Reading a nanobody interface on a helical, lysine-bearing target

The target is Suppressor of forked domain-containing protein from Mesangiospermae, and the sequence used here may be only one domain of it. The binder is a nanobody, numbered sequentially along the chain shown. Structures and outcomes alike are computed, not measured: calculation alone decides whether a swap is said to strengthen, weaken or preserve binding.

Target sequence: MLNYVGNDVASGPVWMEYIAFLKSMPVMTPQEESHRMTTIRKVYQKAILVPTSHVEQLWKDYDNFENSVSRTLAKGLLSEYQPKFNSAKAVYRERKKYIDDIDWNMLATPSTGSYKKSNSVWHGKDF
Starting design: QVQLQESGGGLVQPGGSLRLSCAASGTNLGLNIVGWYRQAPGKERELVASIFFDGDTVYAESVEGRFTISRDNVKNTLYLQMNSLKPEDTAMYYCRDFFHDSWGQGTQVTVSS

Backbone model:
């Protein structure tokens, strides 16, 4: 169980890539498209339950996905999964507190004027 | 380092069966998302089947009901049982460890009369 907890936190990129791949596959028939959409739903519903650093992004993506399929069904499905997602998010935030506390205690140094604090993450720039 | 070694491919007649194996080292398949992909000449690589750490499975629509993915956590080996094979199943089959973004070298499956 404890070994699994470490993998849960690190698995965010795995979920993101797996879903991206499913979305990128060419489908040729309505049956293949329906199957792909059902598969994507199944995987999102697993991913939003895992307390990863990406769980909030995965929830946003799942929300967008269901609304793109059917706004009526989205309302019911998102309501069903919201509490489960909230639980995973809470677990991640508790684990992040431990990680951030260690980082502050170990990596914090007195300012010498060379360290710059950023208020924003650069989006659209090369990482 | 993660190493994935596929085996079990070959030439088979339509309607026949094959069982592919993927022996893994440097990764624990039971704690991972692992799966089989295939690539036919001139086509993009496509997902065939995946198995999640909780044992749940995902299949491409074209193989559901005919193929079965499984794993043996003791041997750290992933399997693909392929039944009712069709000529359109002809491809190079690869196993993948999603956590480490690792691929095997592939094993050829050819379905021809």
């Amino acid at each position: 169980m404890l070994n699994y907890v470490g993998n849960d936190v690190a698995s965010g990129p795995v979920w993101m890539e797996y879903i991206a791949f499913l979305k990128s596959m060419p489908v040729m028939t309505p049956q293949e498209e329906s199957h792909r959409m059902t598969t994507i739903r199944k995987v999102y519903q697993k991913a939003i339950l895992v307390p990863t650093s990406h769980v909030e992004q995965l929830w946003k993506d799942y929300d967008n996905f269901e609304n793109s399929v059917s706004r009526t069904l989205a309302k019911g499905l998102l309501s069903e999964y919201q509490p489960k997602f909230n639980s995973a998010k809470a677990v991640y935030r508790e684990r992040k507190k431990y990680i951030d506390d260690i980082d502050w205690n170990m990596l914090a140094t007195p300012s010498t004027g060379s360290y710059k604090k950023s208020n924003s993450v650069w989006h659209g720039k090369d990482f | 380092q993660v190493q994935l070694q596929e085996s079990g491919g070959g030439l088979v007649q339509p309607g026949g069966s094959l069982r592919l194996s993927c022996a893994a080292s440097g990764t624990n398949l039971g704690l991972n998302i692992v799966g089989w992909y295939r690539q036919a000449p001139g086509k993009e690589r496509e997902l065939v089947a995946s198995i999640f750490f909780d044992g749940d499975t995902v299949y491409a629509e074209s193989v559901e009901g005919r193929f079965t993915i499984s794993r043996d956590n003791v041997k750290n080996t992933l399997y693909l049982q392929m039944n009712s094979l069709k000529p359109e199943d002809t491809a190079m089959y690869y196993c993948r460890d999603f956590f480490h973004d690792s691929w095997g070298q592939g094993t050829q499956v050819t379905v021809s009369s």

The starting design sits mainly on target helices, and its contacts fall into three groups. In the first, binder Ile33 (CDR1) packs on target Val14 and Trp15, while Phe52 and Phe53 (CDR2) both reach Trp15. Phe52 also covers target Tyr18 and Lys46, and Ser50 hydrogen-bonds to Tyr18. In CDR3, Phe98 packs on Tyr18 and Phe99 on Val14. The second group is charged: binder Asp54 forms a salt bridge with target Lys46, and Asp56 pairs with both Lys42 and Lys46. The third lies along the edge of the site, where the backbone of Thr57 hydrogen-bonds to Lys42, Val58 packs on Thr39 and Lys42, and Tyr59, Glu61 and Glu64 meet His35. Framework residues Tyr37 and Leu47 pack on target Phe21 and Met25. Elsewhere in CDR3, Arg96 forms a salt bridge with target Glu17, while Asp101 places a like charge close to that same glutamate.

Trial 1 combines p.Leu31Tyr, p.Asp54Ala and p.Phe99His. The modelled interaction gets weaker, and the starting design remains the running best. Leu31 had only slight contact with target Tyr4 and Asn7, but Asp54 held Lys46 and Phe99 packed on Val14. The variant has no reliably predicted placement, so its new contacts can't be read. A likely reason is that alanine cannot pair with Lys46 and histidine is a more polar partner for Val14, though the swaps' effects are not separated.

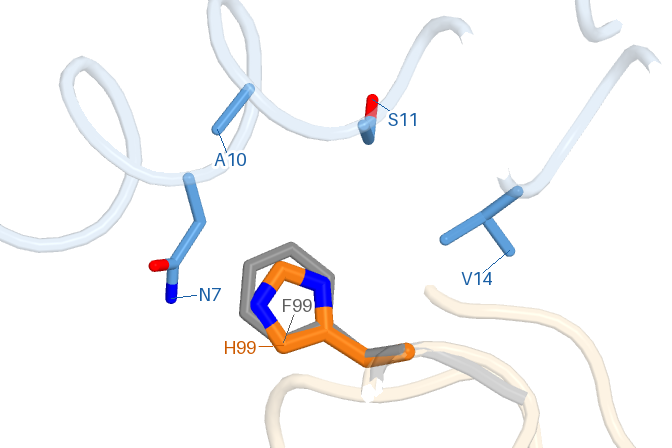
p.Phe99His laid onto the earlier design's pose, with the old side chain in gray, the new one in orange and target residues Asn7, Ala10, Ser11 and Val14 in blue. The close-ups each come from a single predicted structure, whose polar contacts are dashed; the description keeps to bonds found in a majority of the models.

Trial 2 brings together p.Leu31His, p.Phe52Glu and p.Phe53Ile. This variant is predicted to bind worse than the running best, which stays in place. Phe52 had packed on target Trp15, Tyr18 and Lys46, and Phe53 on Trp15. The model gives no dependable position for the replacements. Glutamate could in principle attract Lys46, but it offers no aromatic surface to Trp15 and Tyr18, which may explain part of the drop.

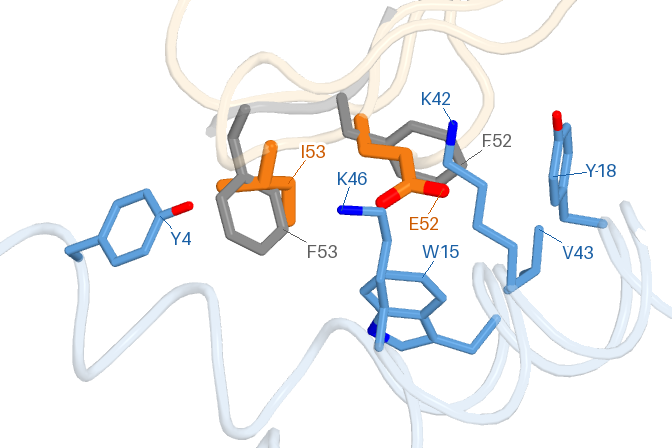
p.Phe52Glu and p.Phe53Ile laid onto the earlier design's pose, with target residues Tyr4, Trp15, Tyr18, Lys42, Val43 and Lys46.

Trial 3 pairs p.Asn28Ile with p.Val58Asp. Predicted affinity falls, and neither swap is kept. Asn28 in CDR1 had no steady contact with the target, whereas Val58 in CDR2 packed on Thr39 and Lys42. The modelled complex becomes too uncertain to show what Asp58 does. A charged side chain is probably a poorer packing partner than valine here, even with a lysine nearby, but Ile28 may contribute too.

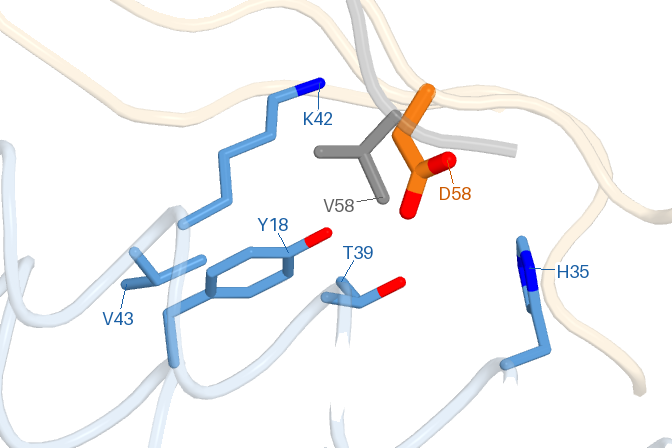
p.Val58Asp beside target residues Tyr18, His35, Thr39, Lys42 and Val43.

Trial 4 makes three swaps: p.Leu31Pro, p.Asp54Glu and p.Asp56Ala. The result ranks lower than the running best, which is still the starting design. Asp54 had paired with target Lys46, and Asp56 with Lys42 and Lys46. Glu54 keeps the negative charge on a longer side chain, while Ala56 removes it altogether. Losing the charge at 56 is a plausible cause, but the binding pose is not predicted with confidence and the three effects cannot be told apart.

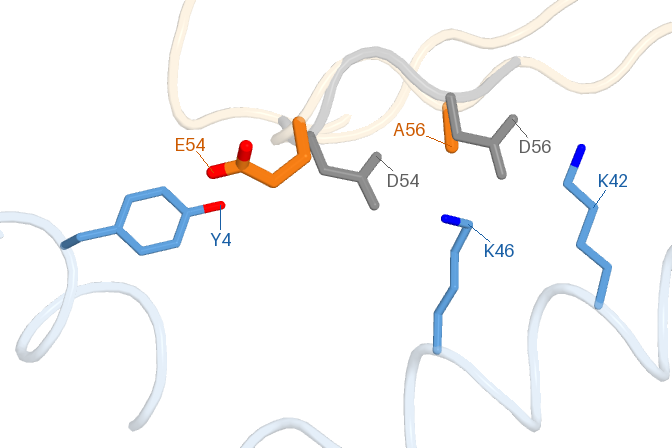
p.Asp54Glu and p.Asp56Ala laid onto the earlier design's pose, with target residues Tyr4, Lys42 and Lys46.

Trial 5 is a single swap, p.Asn32Ser, in CDR1. Predicted binding is stronger, and Ser32 is carried forward in a new running best. Asn32 had no steady contact with the target, and Ser32 gains only a marginal one with Val5. That touch is too small to account for the improvement, so the contacts leave the cause open.

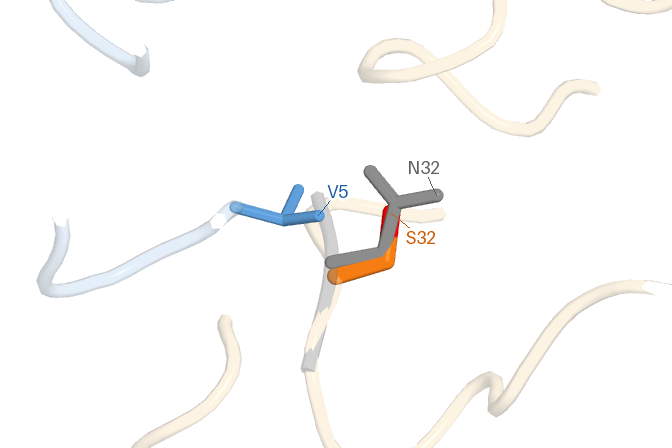
p.Asn32Ser near target residue Val5.

Trial 6 joins p.Ile33Phe in CDR1 to p.Ser50Asp in CDR2. The modelled interaction gets stronger, and both swaps enter the running best. In the design being changed, Ile33 packs on target Trp15 and Tyr18; Phe33 packs on Val14 and Tyr18. Asp50 preserves both the hydrogen bond and the packing that Ser50 made with Tyr18. The gain comes even though the salt bridge between binder Arg96 and target Glu17 disappears, along with the nearby like charge from Asp101. Phe33's larger aromatic surface may help among these hydrophobic and aromatic neighbors, but the pair was tested together.

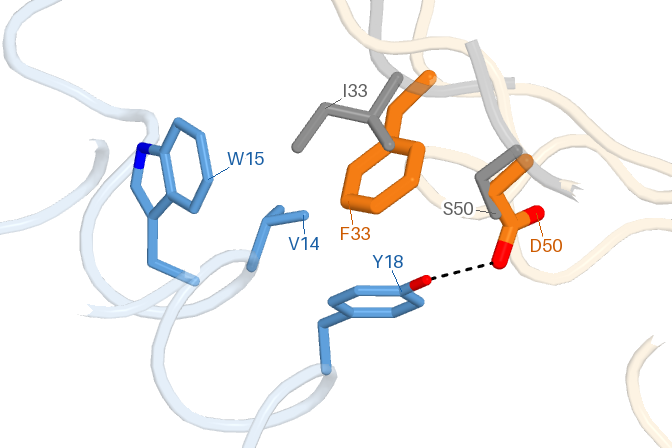
p.Ile33Phe and p.Ser50Asp against target residues Val14, Trp15 and Tyr18.

Trial 7 contains p.Asp50Glu, p.Phe53Ser and p.His100Tyr. The combination ranks higher than the running best and replaces it. Glu50 maintains the hydrogen bond and packing with target Tyr18. Ser53 gives up Phe53's packing on Trp15, and position 100 in CDR3 lacks steady target contact both before and after. Meanwhile the pose shifts, and Asp56 adds packing on Lys42 to its existing contacts. That shift may matter more than any direct contact made by the new residues, but no single swap can be credited.

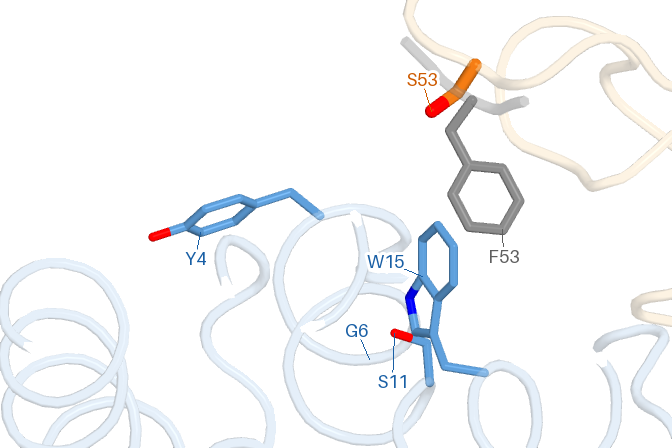
p.Phe53Ser near target residues Tyr4, Gly6, Ser11 and Trp15.

Trial 8 changes three CDR2 residues through p.Phe52Leu, p.Asp56Leu and p.Val58Thr. Predicted affinity falls by a large margin, so the running best is unchanged. Phe52 had covered target Trp15, Tyr18 and Lys46; Asp56 had both packed on and paired with Lys42 and Lys46; Val58 had packed on Thr39. No trustworthy pose replaces these contacts. Leu56 cannot make the two salt bridges, which is a likely contributor, alongside the loss of an aromatic ring at 52.

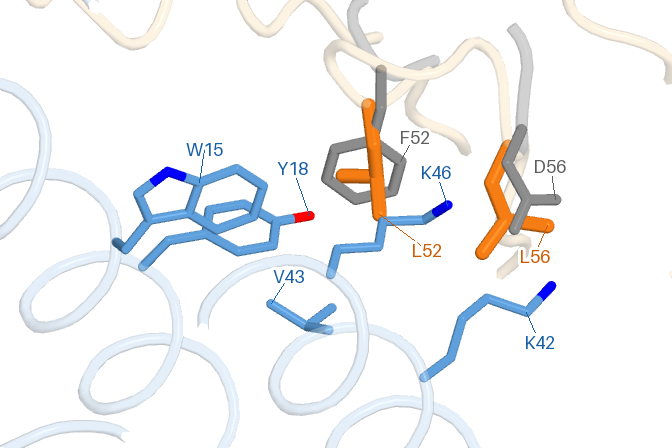
p.Phe52Leu and p.Asp56Leu laid onto the earlier design's pose, with target residues Trp15, Tyr18, Lys42, Val43 and Lys46.

Trial 9 tests p.Leu31Pro with p.Ser53Phe. The variant is predicted to bind about as well as the running best, so it isn't adopted. Pro31 loses a marginal contact with target Asn3, while Phe53 packs on Trp15 and Val50. The added packing brings no clear overall benefit, and the contacts do not show what offsets it.

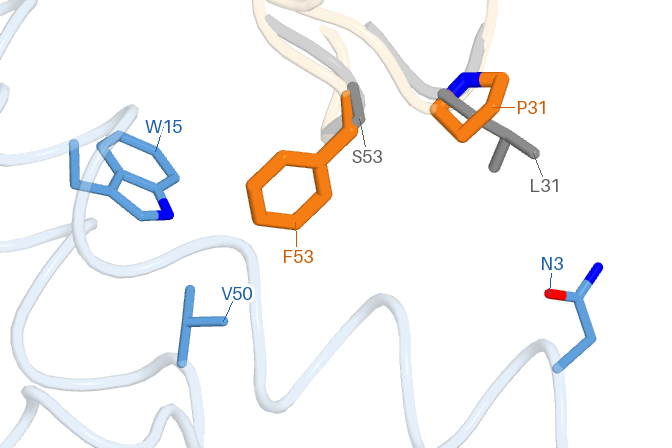
p.Ser53Phe and p.Leu31Pro near target residues Asn3, Trp15 and Val50.

Trial 10 combines p.Gly26Ala, p.Asp56Trp and p.Asp101Asn. Predicted binding is far weaker, and all three swaps are dropped. Positions 26 and 101 have no steady target contact before or after. Trp56 still packs on Lys42 and Lys46 and adds Val43, but both salt bridges are gone. The pose also shifts, and Phe52 loses its packing on Lys46. The exchange suggests that extra aromatic packing does not make up for losing a negative charge between two lysines, although the other swaps may play a part.

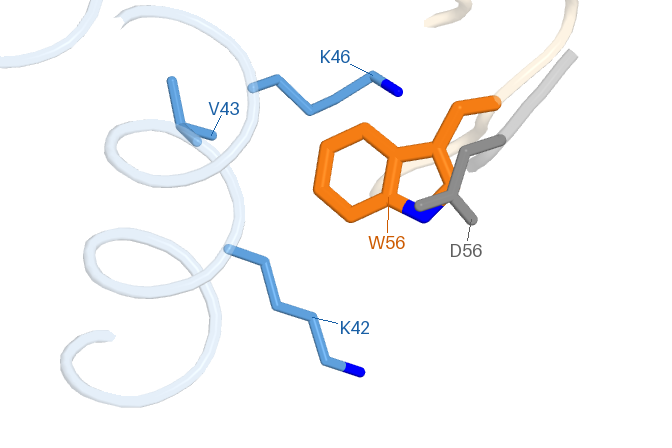
p.Asp56Trp against target residues Lys42, Val43 and Lys46.

Trial 11 pairs p.Ser53Phe with p.Thr57Ser. The combination ranks much lower than the running best, which keeps Ser53 and Thr57. Ser53 had no steady target contact, and the backbone of Thr57 hydrogen-bonded to Lys42. The variant's placement is unreliable, so the fate of that bond is unknown. The old contacts offer no clear reason for so large a drop.

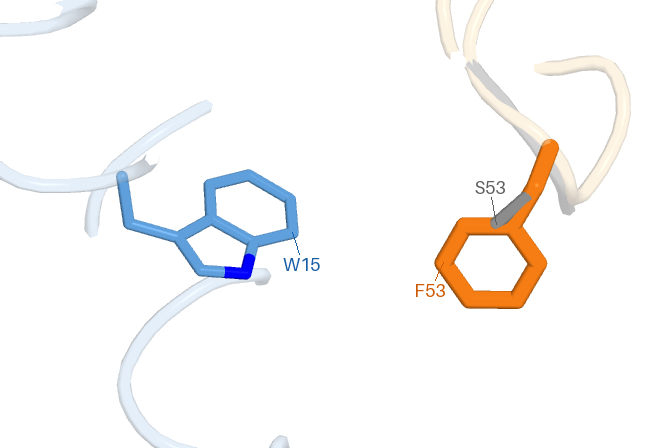
p.Ser53Phe laid onto the earlier design's pose, with target residue Trp15.

Trial 12 applies p.Ser32Asn and p.Phe33Leu in CDR1. The modelled interaction gets much weaker, and Ser32 and Phe33 stay. Ser32 now lacks steady target contact, but Phe33 packs on Val14, Trp15 and Tyr18. The prediction offers no firm pose for the altered loop. Leucine remains hydrophobic but lacks phenylalanine's aromatic ring, a plausible weakness beside Trp15 and Tyr18; the swap at 32 may also contribute.

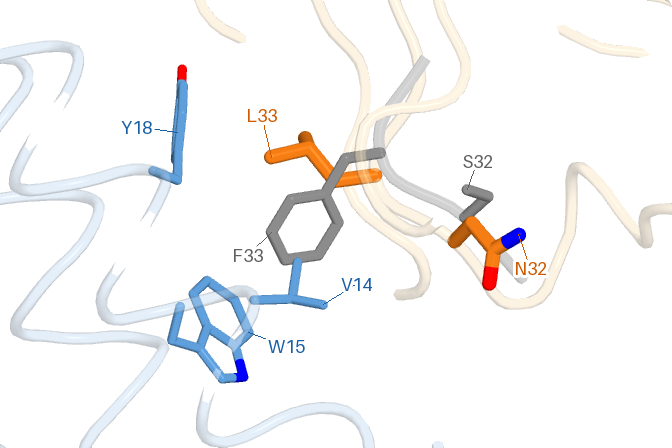
p.Phe33Leu and p.Ser32Asn near target residues Val14, Trp15 and Tyr18.

Trial 13 places p.Phe52Leu, p.Asp54Tyr and p.Thr57Leu together in CDR2. This version is predicted to bind far worse, leaving the running best as it was. Before the swaps, Phe52 packs on target Trp15, Tyr18 and Lys46, Asp54 pairs with Lys46, and the backbone of Thr57 hydrogen-bonds to Lys42. Afterward, the arrangement cannot be modelled with confidence. Tyr54 lacks the negative charge that matched Lys46, one probable cost among three changes.

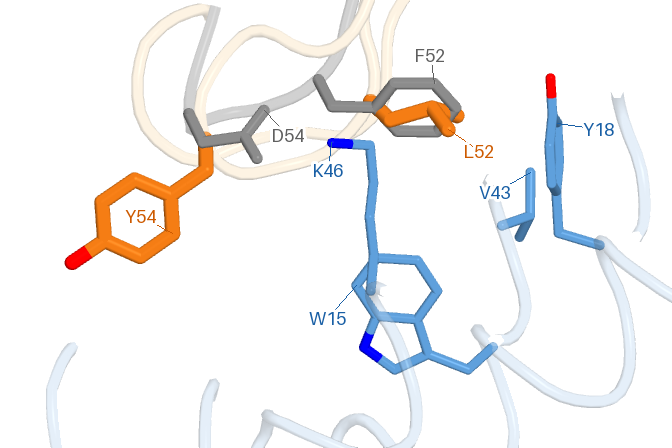
p.Asp54Tyr and p.Phe52Leu laid onto the earlier design's pose, with target residues Trp15, Tyr18, Val43 and Lys46.

Trial 14 unites p.Phe52Leu, p.Thr57Ile and p.Tyr100Trp. Predicted affinity drops sharply, and none of the swaps is retained. Phe52 and Thr57 again start with the contacts just described, while Tyr100 has no steady target contact. The new complex has no well-supported pose. Less aromatic surface at 52 is a reasonable suspect, but this combination cannot isolate it.

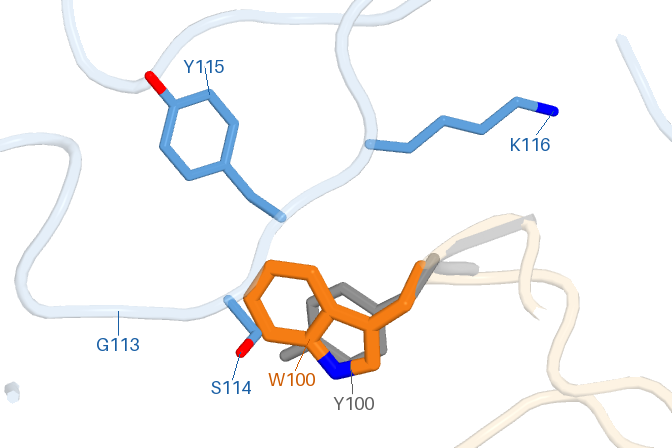
p.Tyr100Trp laid onto the earlier design's pose, with target residues Gly113, Ser114, Tyr115 and Lys116.

Trial 15 makes p.Ser53Phe alone. Phenylalanine ranks far below serine here, so Ser53 remains in the running best. Ser53 makes no steady target contact, and the model cannot place the Phe53 variant securely. With no other swap present, the loss belongs to this change in this background. The contacts don't explain it, especially as Phe53 packed on Trp15 when it was paired with Pro31.

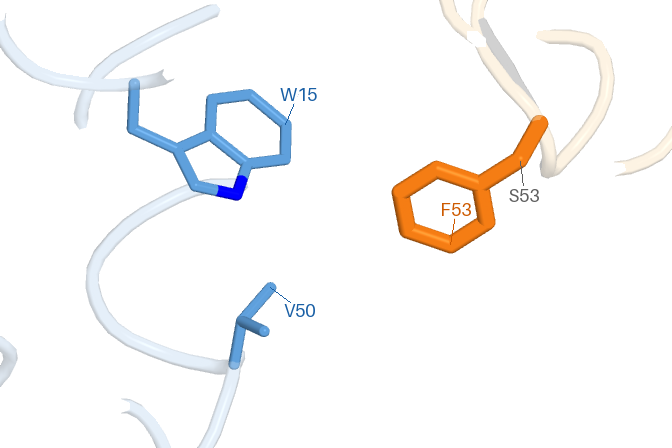
p.Ser53Phe laid onto the earlier design's pose, with target residues Trp15 and Val50.

Trial 16 tests p.Tyr100Lys in CDR3. Predicted binding is essentially unchanged, and the running best keeps Tyr100. Neither side chain makes steady contact with the target. The pose shifts slightly in character, with Phe52 gaining packing on Val43, but this brings no clear advantage. The absence of direct contact at 100 fits the neutral result.

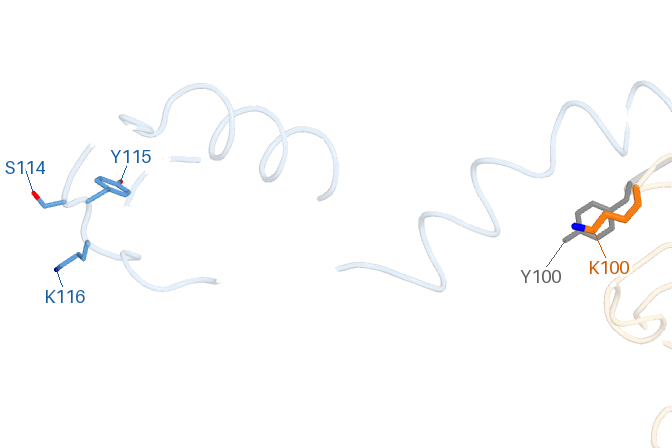
p.Tyr100Lys near target residues Ser114, Tyr115 and Lys116.

Trial 17 combines p.Leu31Pro, p.Glu50Asp and p.Thr57Ser. The trio is predicted to bind better, and all three swaps join the running best. Pro31 gives up Leu31's marginal contact with target Asn3. Asp50 keeps the hydrogen bond and packing with Tyr18, and the backbone of Ser57 keeps the hydrogen bond to Lys42. The pose shifts, but the listed contacts are otherwise preserved, so they do not reveal which swap helps.

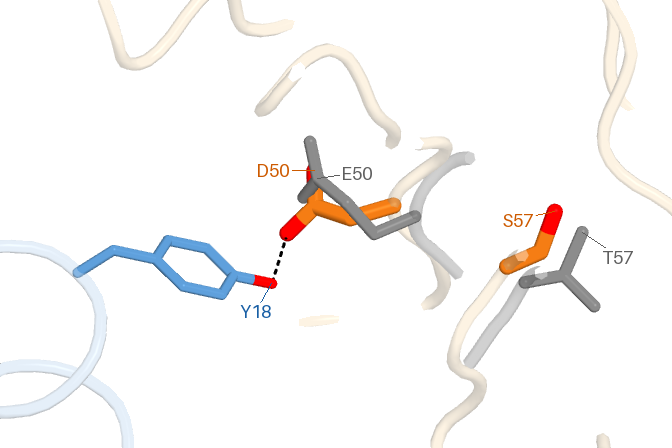
p.Glu50Asp and p.Thr57Ser, with target residue Tyr18.

The running best after this trial is the overall best, and it ranks far above the starting design. It carries Pro31, Ser32, Phe33, Asp50, Ser53, Ser57 and Tyr100. Its interface is predicted with confidence, though whether it binds in reality is unknown.

Final design: QVQLQESGGGLVQPGGSLRLSCAASGTNLGPSFVGWYRQAPGKERELVADIFSDGDSVYAESVEGRFTISRDNVKNTLYLQMNSLKPEDTAMYYCRDFFYDSWGQGTQVTVSS

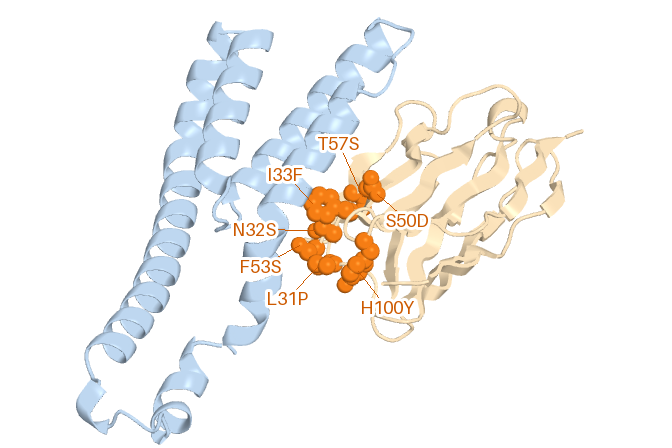
The whole final complex, with the target in pale blue, the binder in pale orange and the side chains that differ from the start as orange spheres.

What this target wants from a binder, as far as the predictions show, is aromatic packing beside well-placed negative charge. For the patch formed by Val14, Trp15 and Tyr18, they favor phenylalanine at binder positions 33 and 52. Leucine at either position, or glutamate at 52, appears only in weaker combinations. Phe98 and Phe99 also pack here in the final model; histidine at 99 was tried only in a losing group. More aromatic surface is not always better, since Phe53 alone is strongly disfavored against Ser53 in the later background, yet roughly neutral alongside Pro31.

For target Lys42 and Lys46, the predictions favor aspartate at 54 and 56. Alanine, leucine and tryptophan at 56 all remove the charge and all lose, though always in company. At 54, alanine and tyrosine also lose in combinations, as does glutamate, so charge alone may not be enough. At position 50, serine, aspartate and glutamate all keep the contact with Tyr18; aspartate is in the final design, but its separate benefit is unproven.

Along the edge, valine at 58 is the safer choice over aspartate or threonine, with the same caution about combined swaps. Position 57 contacts Lys42 through its backbone, and serine can keep that bond, but its outcome depends on the accompanying changes; leucine and isoleucine appear only in losing sets. Position 100 tolerates tyrosine or lysine without direct contact. Ser32 is favored over Asn32 in the one isolated comparison, for reasons the contacts do not show. The practical advice is to protect the aromatic patch and the paired aspartates first, then test quieter positions singly, because their effects can change with the background.